The surface that the binder covered on its target, a plasmid stabilization protein from Bacillota, had two adjoining parts: a helical face and the exposed edge and side of a β-sheet. The 64-residue minibinder laid its first helix against the helical face, paired its second strand with the sheet edge, and rested its second helix on the sheet's side chains.

Target sequence: MVMQNVNLAYKLIYRKEAVKFLAKQEKEVQERIAIALKGLLYIPPQGDIKKMRGHQGLYRLRVGTYRILFRIDHHEQMIYIEAIGNRGDVY

Starting binder sequence: MSEEEVMKLGKSIGVMLLPAIDKDGGPEYIALPPPPSDEYLEYIKKRFPKDYDGILKLIKKRLQ

All structures and outcomes were computed, not measured, with each effect judged by comparing predicted interfaces. Every round was set against the baseline, the best design up to that point.

## Round 1: position 30

Tryptophan in place of Ile30, in the binder's second strand, ranked lower. The isoleucine had lain against target Lys11 and Ile13, between the binder's Tyr29 and Ala31, whose backbones hydrogen-bonded to the target strand. The mutant could not be placed reliably on the target, so crowding of this pairing by the bulky indole was only a possible explanation.

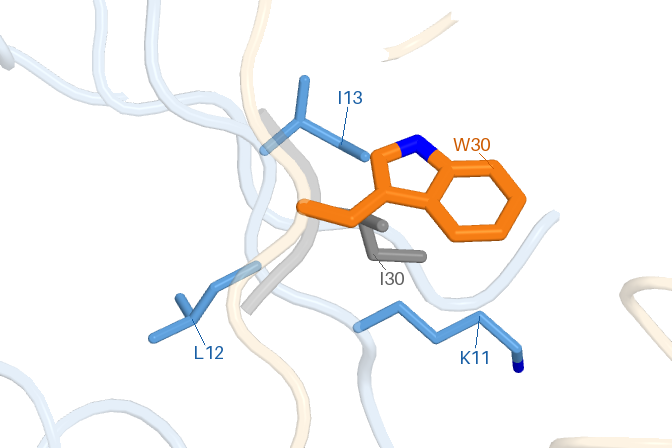
Tryptophan (orange) in place of binder Ile30 (gray), with target Lys11, Leu12 and Ile13 in blue. Each close-up shows one of several predicted models, with close polar atoms joined by dashes; some don't hold up in repeat predictions, and the text doesn't count them.

## Round 2: position 40

With tryptophan in place of Tyr40, in the binder's second helix, the ranking hardly moved. Either ring leaned on target Lys11, suggesting that extra aromatic surface added little. Binder Pro27 picked up a contact with target Lys16, but the mutation was not kept.

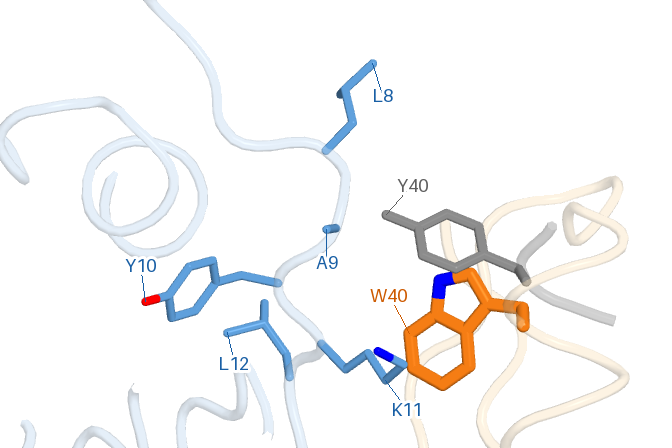
Tryptophan in place of binder Tyr40, beside target residues Leu8 to Leu12.

## Round 3: position 9

Tryptophan in place of Leu9, in the binder's first helix, ranked far lower. Leucine had nestled among Leu22, Ala23 and Gln30 on the target's helical face. No dependable complex emerged for the mutant, although a site that suited leucine plausibly lacked room for a rigid double ring.

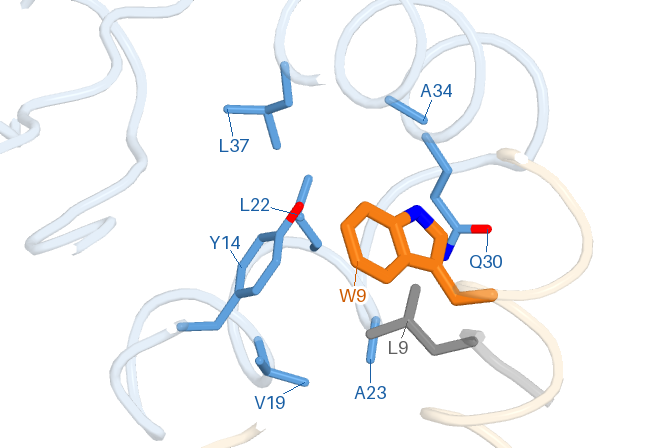
Tryptophan in place of binder Leu9, with target residues including Val19, Leu22, Ala23 and Gln30.

## Round 4: position 13

A binder with valine in place of Ile13, one turn along the same helix, ranked far below the baseline. Isoleucine had reached target Gln30 and Ala34, whereas the mutant's position on the target was uncertain. Valine keeps the β-branch, which helices accommodate poorly, and is one carbon smaller, so lost reach was a plausible cause.

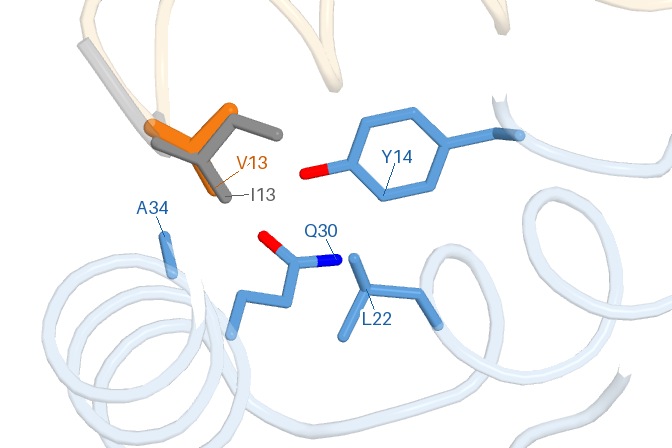
Valine in place of binder Ile13, facing target Tyr14, Leu22, Gln30 and Ala34.

## Round 5: positions 13 and 43

Methionine in place of Ile13 and phenylalanine in place of Tyr43 together made the binder rank far higher, and both entered the baseline. Methionine gave up target Gln30, kept Ala34, and extended to Tyr14 and Leu22, with a backbone hydrogen bond to target Lys38. In the second helix, phenylalanine met target Lys11 and Met78 as tyrosine had. Binder Leu9, Ser12 and Pro27 also gained packing against target Val19, Gln30 and Lys16, respectively.

A long, flexible side chain may have filled the hydrophobic site better, consistent with the result for valine. Neither mutation was tested alone, however, so the credit could not be divided.

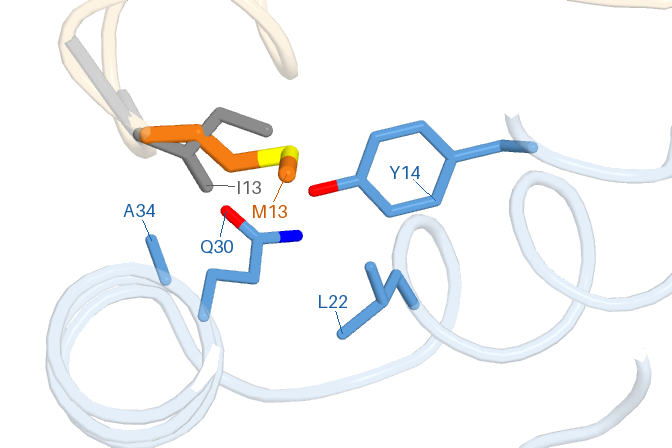
Methionine in place of binder Ile13, facing target Tyr14, Leu22, Gln30 and Ala34.

## Round 6: position 47

Lysine in place of Arg47, in the binder's second helix, ranked lower. It preserved the salt bridge to target Glu76 and added packing against that residue and target Met78, while binder Leu9 lost touch with target Val19. The local contacts did not explain the drop, but keeping the charge was evidently not enough.

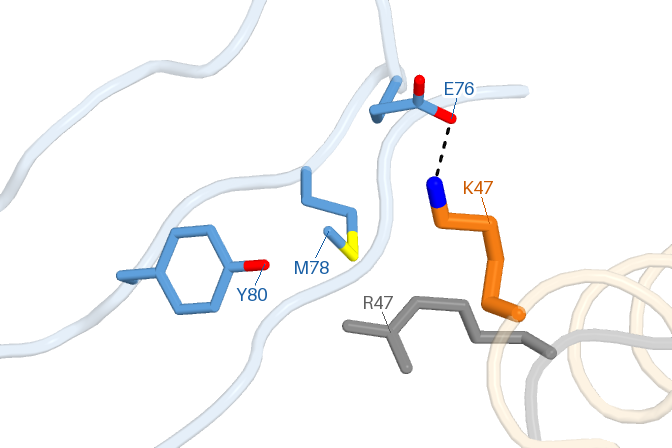
Lysine in place of binder Arg47, near target Glu76, Met78 and Tyr80.

## Round 7: positions 23 and 30

The design ranked lower with histidine in place of Lys23, in a binder loop, and tryptophan in place of Ile30. Position 23 made no lasting target contact before or after. Tryptophan exchanged the isoleucine's contact with target Lys11 for target Ile13 and Met78, and binder Leu17 came away from target Tyr14. Round 1 cast suspicion on the tryptophan, though on a different baseline, and the histidine may also have contributed.

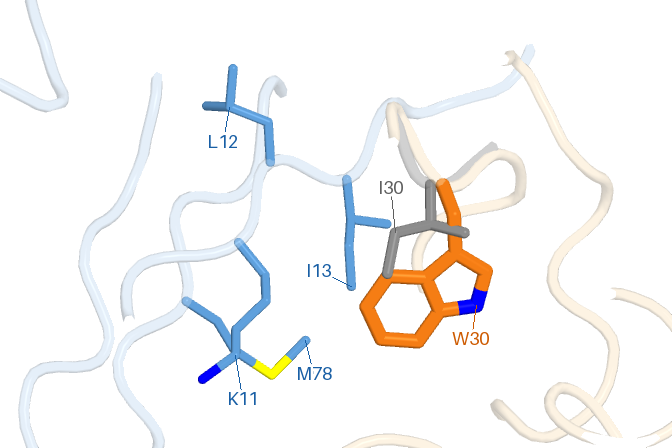
Tryptophan in place of binder Ile30, with target Lys11, Leu12, Ile13 and Met78.

## Round 8: position 23

Glutamate in place of the binder's Lys23 ranked lower. Neither side chain engaged the target consistently, so direct contacts offered no explanation. The reversed charge might have been repelled at a distance by target Asp73 and Glu76.

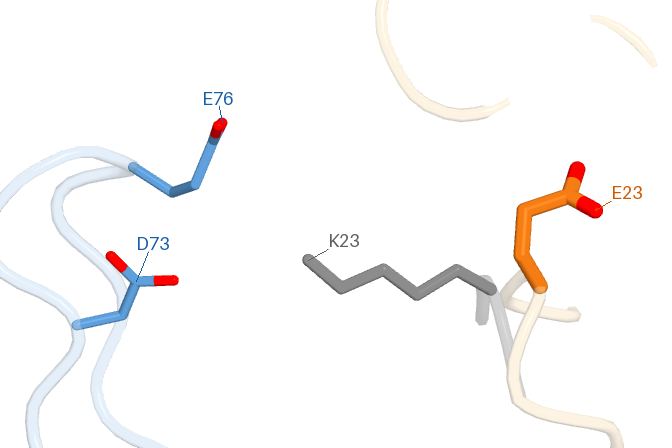
Glutamate in place of binder Lys23, with target Asp73 and Glu76.

## Round 9: position 40

Aspartate in place of the binder's Tyr40 ranked higher and was carried forward. Where the ring had merely rested on target Lys11, the carboxylate formed a salt bridge, and binder Leu32 now touched the same lysine. Since tryptophan had made no difference here, complementary charge appeared more useful than aromatic bulk.

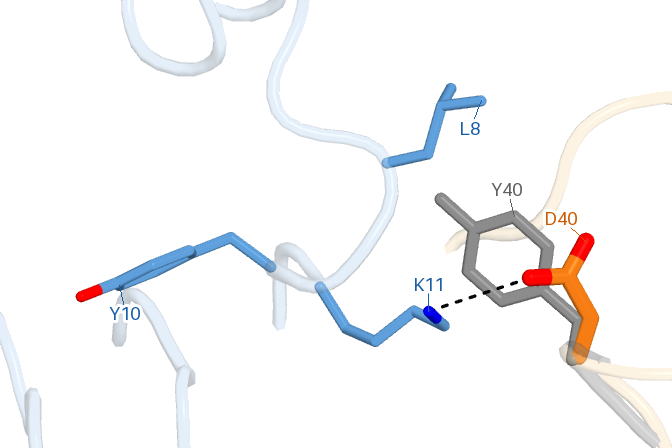
Aspartate in place of binder Tyr40, beside target Leu8, Tyr10 and Lys11.

## Round 10: position 32

Isoleucine in place of Leu32, in the binder's second strand, ranked about level with the baseline and was not adopted. Both isomers lay against target Lys11, whose long aliphatic stem seemed indifferent to where its partner branched.

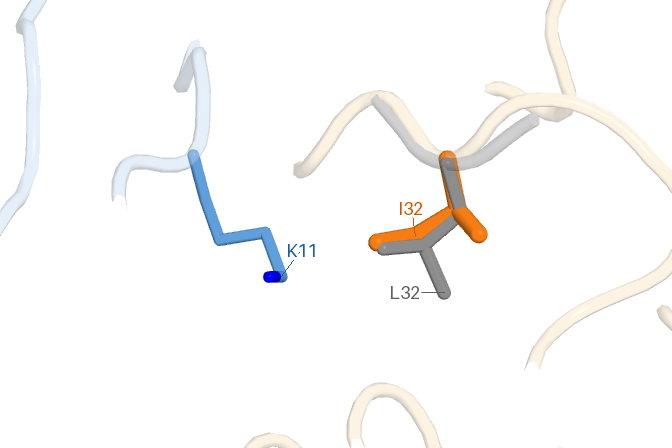
Isoleucine in place of binder Leu32, next to target Lys11.

## Round 11: position 27

Alanine in place of Pro27, in the same binder strand, left the ranking essentially unchanged. Proline had only grazed target Lys16, while alanine settled against target Ile13 and Tyr80. The exchange of small contacts apparently balanced out, and proline stayed.

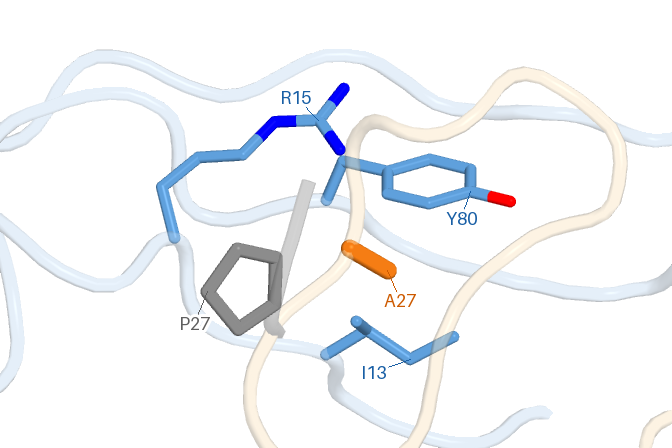
Alanine in place of binder Pro27, with the old binder overlaid on the new pose near target Ile13, Arg15 and Tyr80.

## Round 12: position 26

With asparagine in place of Gly26, also in the second strand, the binder ranked higher and became the baseline. Neither residue held a stable contact with the target. Elsewhere, binder Gly14 gained a backbone hydrogen bond to target Lys38, binder Asp40 added packing against target Lys11, and binder Arg47 hydrogen-bonded to the backbone of target Glu76. Binder Glu28 and Ile30 lost their packing against target Arg15 and Lys11, respectively. The benefit was presumably indirect, perhaps because replacing glycine restrained the backbone.

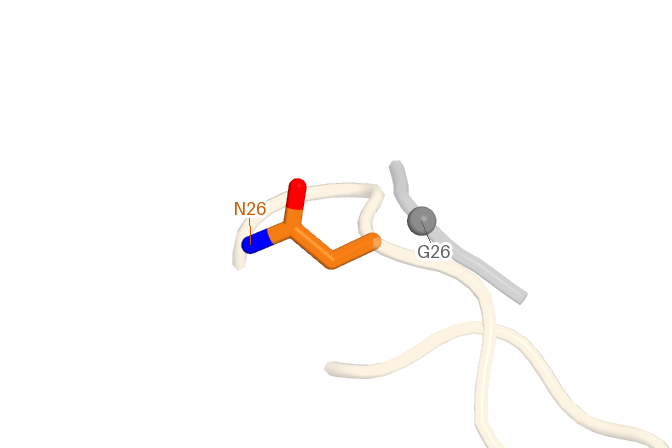
Asparagine in place of binder Gly26, with no target residue near enough to be drawn.

## Round 13: position 14

Leucine in place of Gly14, in the loop after the binder's first helix, made no appreciable difference to the ranking. The hydrogen bond to target Lys38 persisted, as a backbone interaction can, and the added side chain found no partner. Glycine was retained.

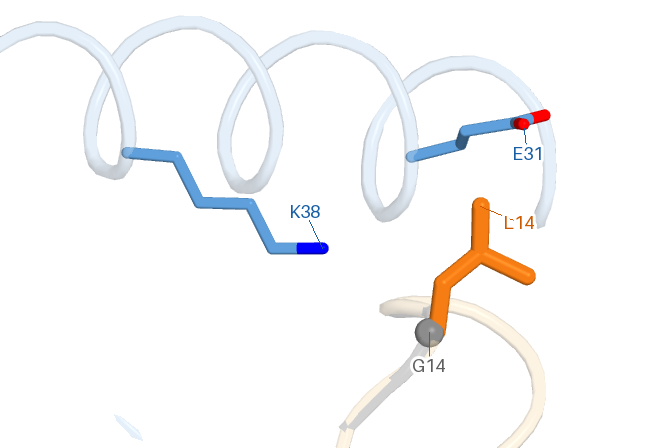
Leucine in place of binder Gly14, near target Glu31 and Lys38.

## Round 14: position 47

Histidine in place of the binder's Arg47 ranked about the same and was set aside. It still lay against target Glu76 and Met78, but a hydrogen bond to that glutamate replaced arginine's salt bridge and bond to its backbone. Taken with the lysine result, this suggested that a flat, hydrogen-bonding group mattered more than positive charge.

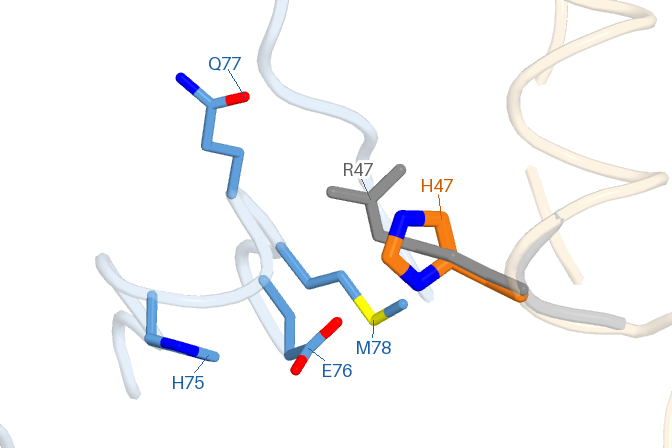
Histidine in place of binder Arg47, alongside target residues His75 to Met78.

## Round 15: position 12

The ranking held steady with arginine in place of Ser12, in the binder's first helix. Arginine kept the hydrogen bond to target Gln30 but shifted its packing from that residue to target Lys27 and Glu31. Meanwhile, binder Leu9 lost target Val19, and binder Gly14 lost its bond to target Lys38. Gains and losses may have cancelled, and serine remained.

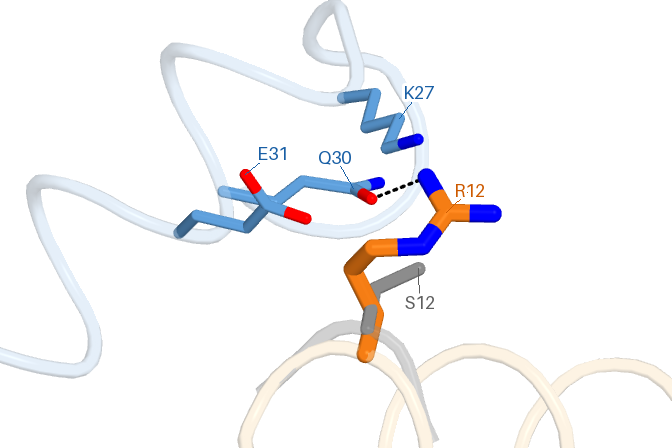
Arginine in place of binder Ser12, with target Lys27, Gln30 and Glu31.

## Round 16: positions 27 and 30

Leucine in place of Pro27, combined with phenylalanine in place of Ile30, ranked on a par with the baseline, and neither binder mutation was kept. Leucine only brushed target Lys16, which proline had contacted, while phenylalanine rested on target Ile13 as isoleucine had. Binder Ala31 and Asp40 lost packing against target Tyr14 and Lys11, respectively, and binder Arg47 lost its bond to the backbone of target Glu76. Why these losses carried no evident cost was unclear.

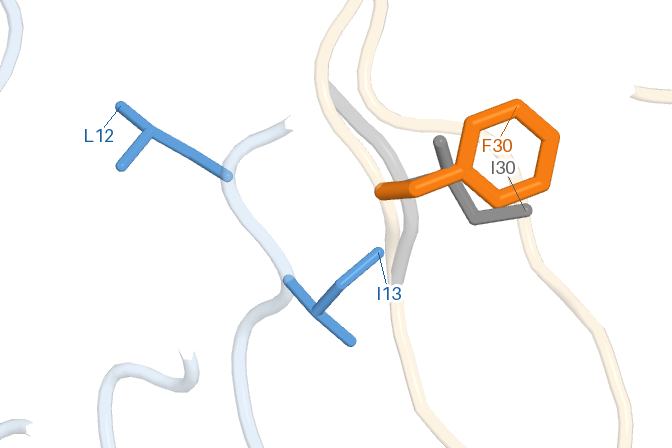
Phenylalanine in place of binder Ile30, beside target Leu12 and Ile13.

## The final design and the target's preferences

The best design overall was that of round 12, which carried Met13, Asn26, Asp40 and Phe43. It ranked far higher than the start, and its interface was predicted with confidence.

Final binder sequence: MSEEEVMKLGKSMGVMLLPAIDKDGNPEYIALPPPPSDEDLEFIKKRFPKDYDGILKLIKKRLQ

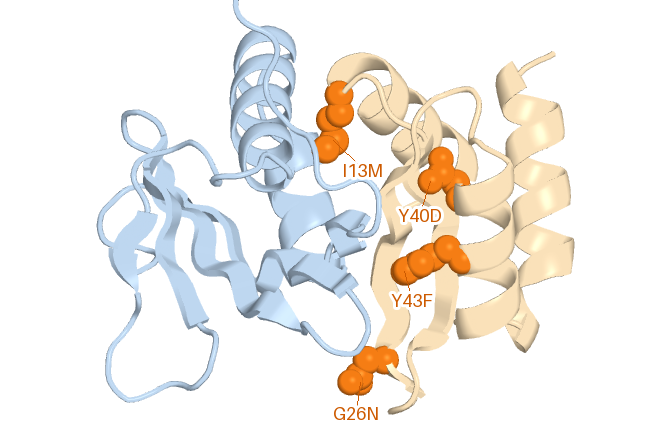
The whole final complex, with the target in pale blue, the binder in pale orange and the side chains that differ from the start as orange spheres.

On the helical face, the predictions favored well-fitted hydrophobic side chains: leucine at binder position 9, against target Val19, Leu22 and Ala23, and methionine at 13, reaching target Tyr14, Leu22 and Ala34. The methionine was assessed only together with phenylalanine at 43, which covered target Lys11 and Met78.

Along the sheet, the preferred design paired the backbones of binder Tyr29 and Ala31 with target Tyr14 and Leu12, with aliphatic residues at binder positions 30 and 32. Polar partners surrounded this core: aspartate at 40 for target Lys11, arginine or histidine at 47 for target Glu76, and the binder's Asp22 and Glu28, never varied, for target Arg15. Asparagine was favored over glycine at 26, while binder positions 12, 14, 27 and 32 tolerated the alternatives tried.

The predictions weighed most heavily against tryptophan at binder position 9 and valine at 13, and also disfavored tryptophan at 30, glutamate at 23 and lysine at 47.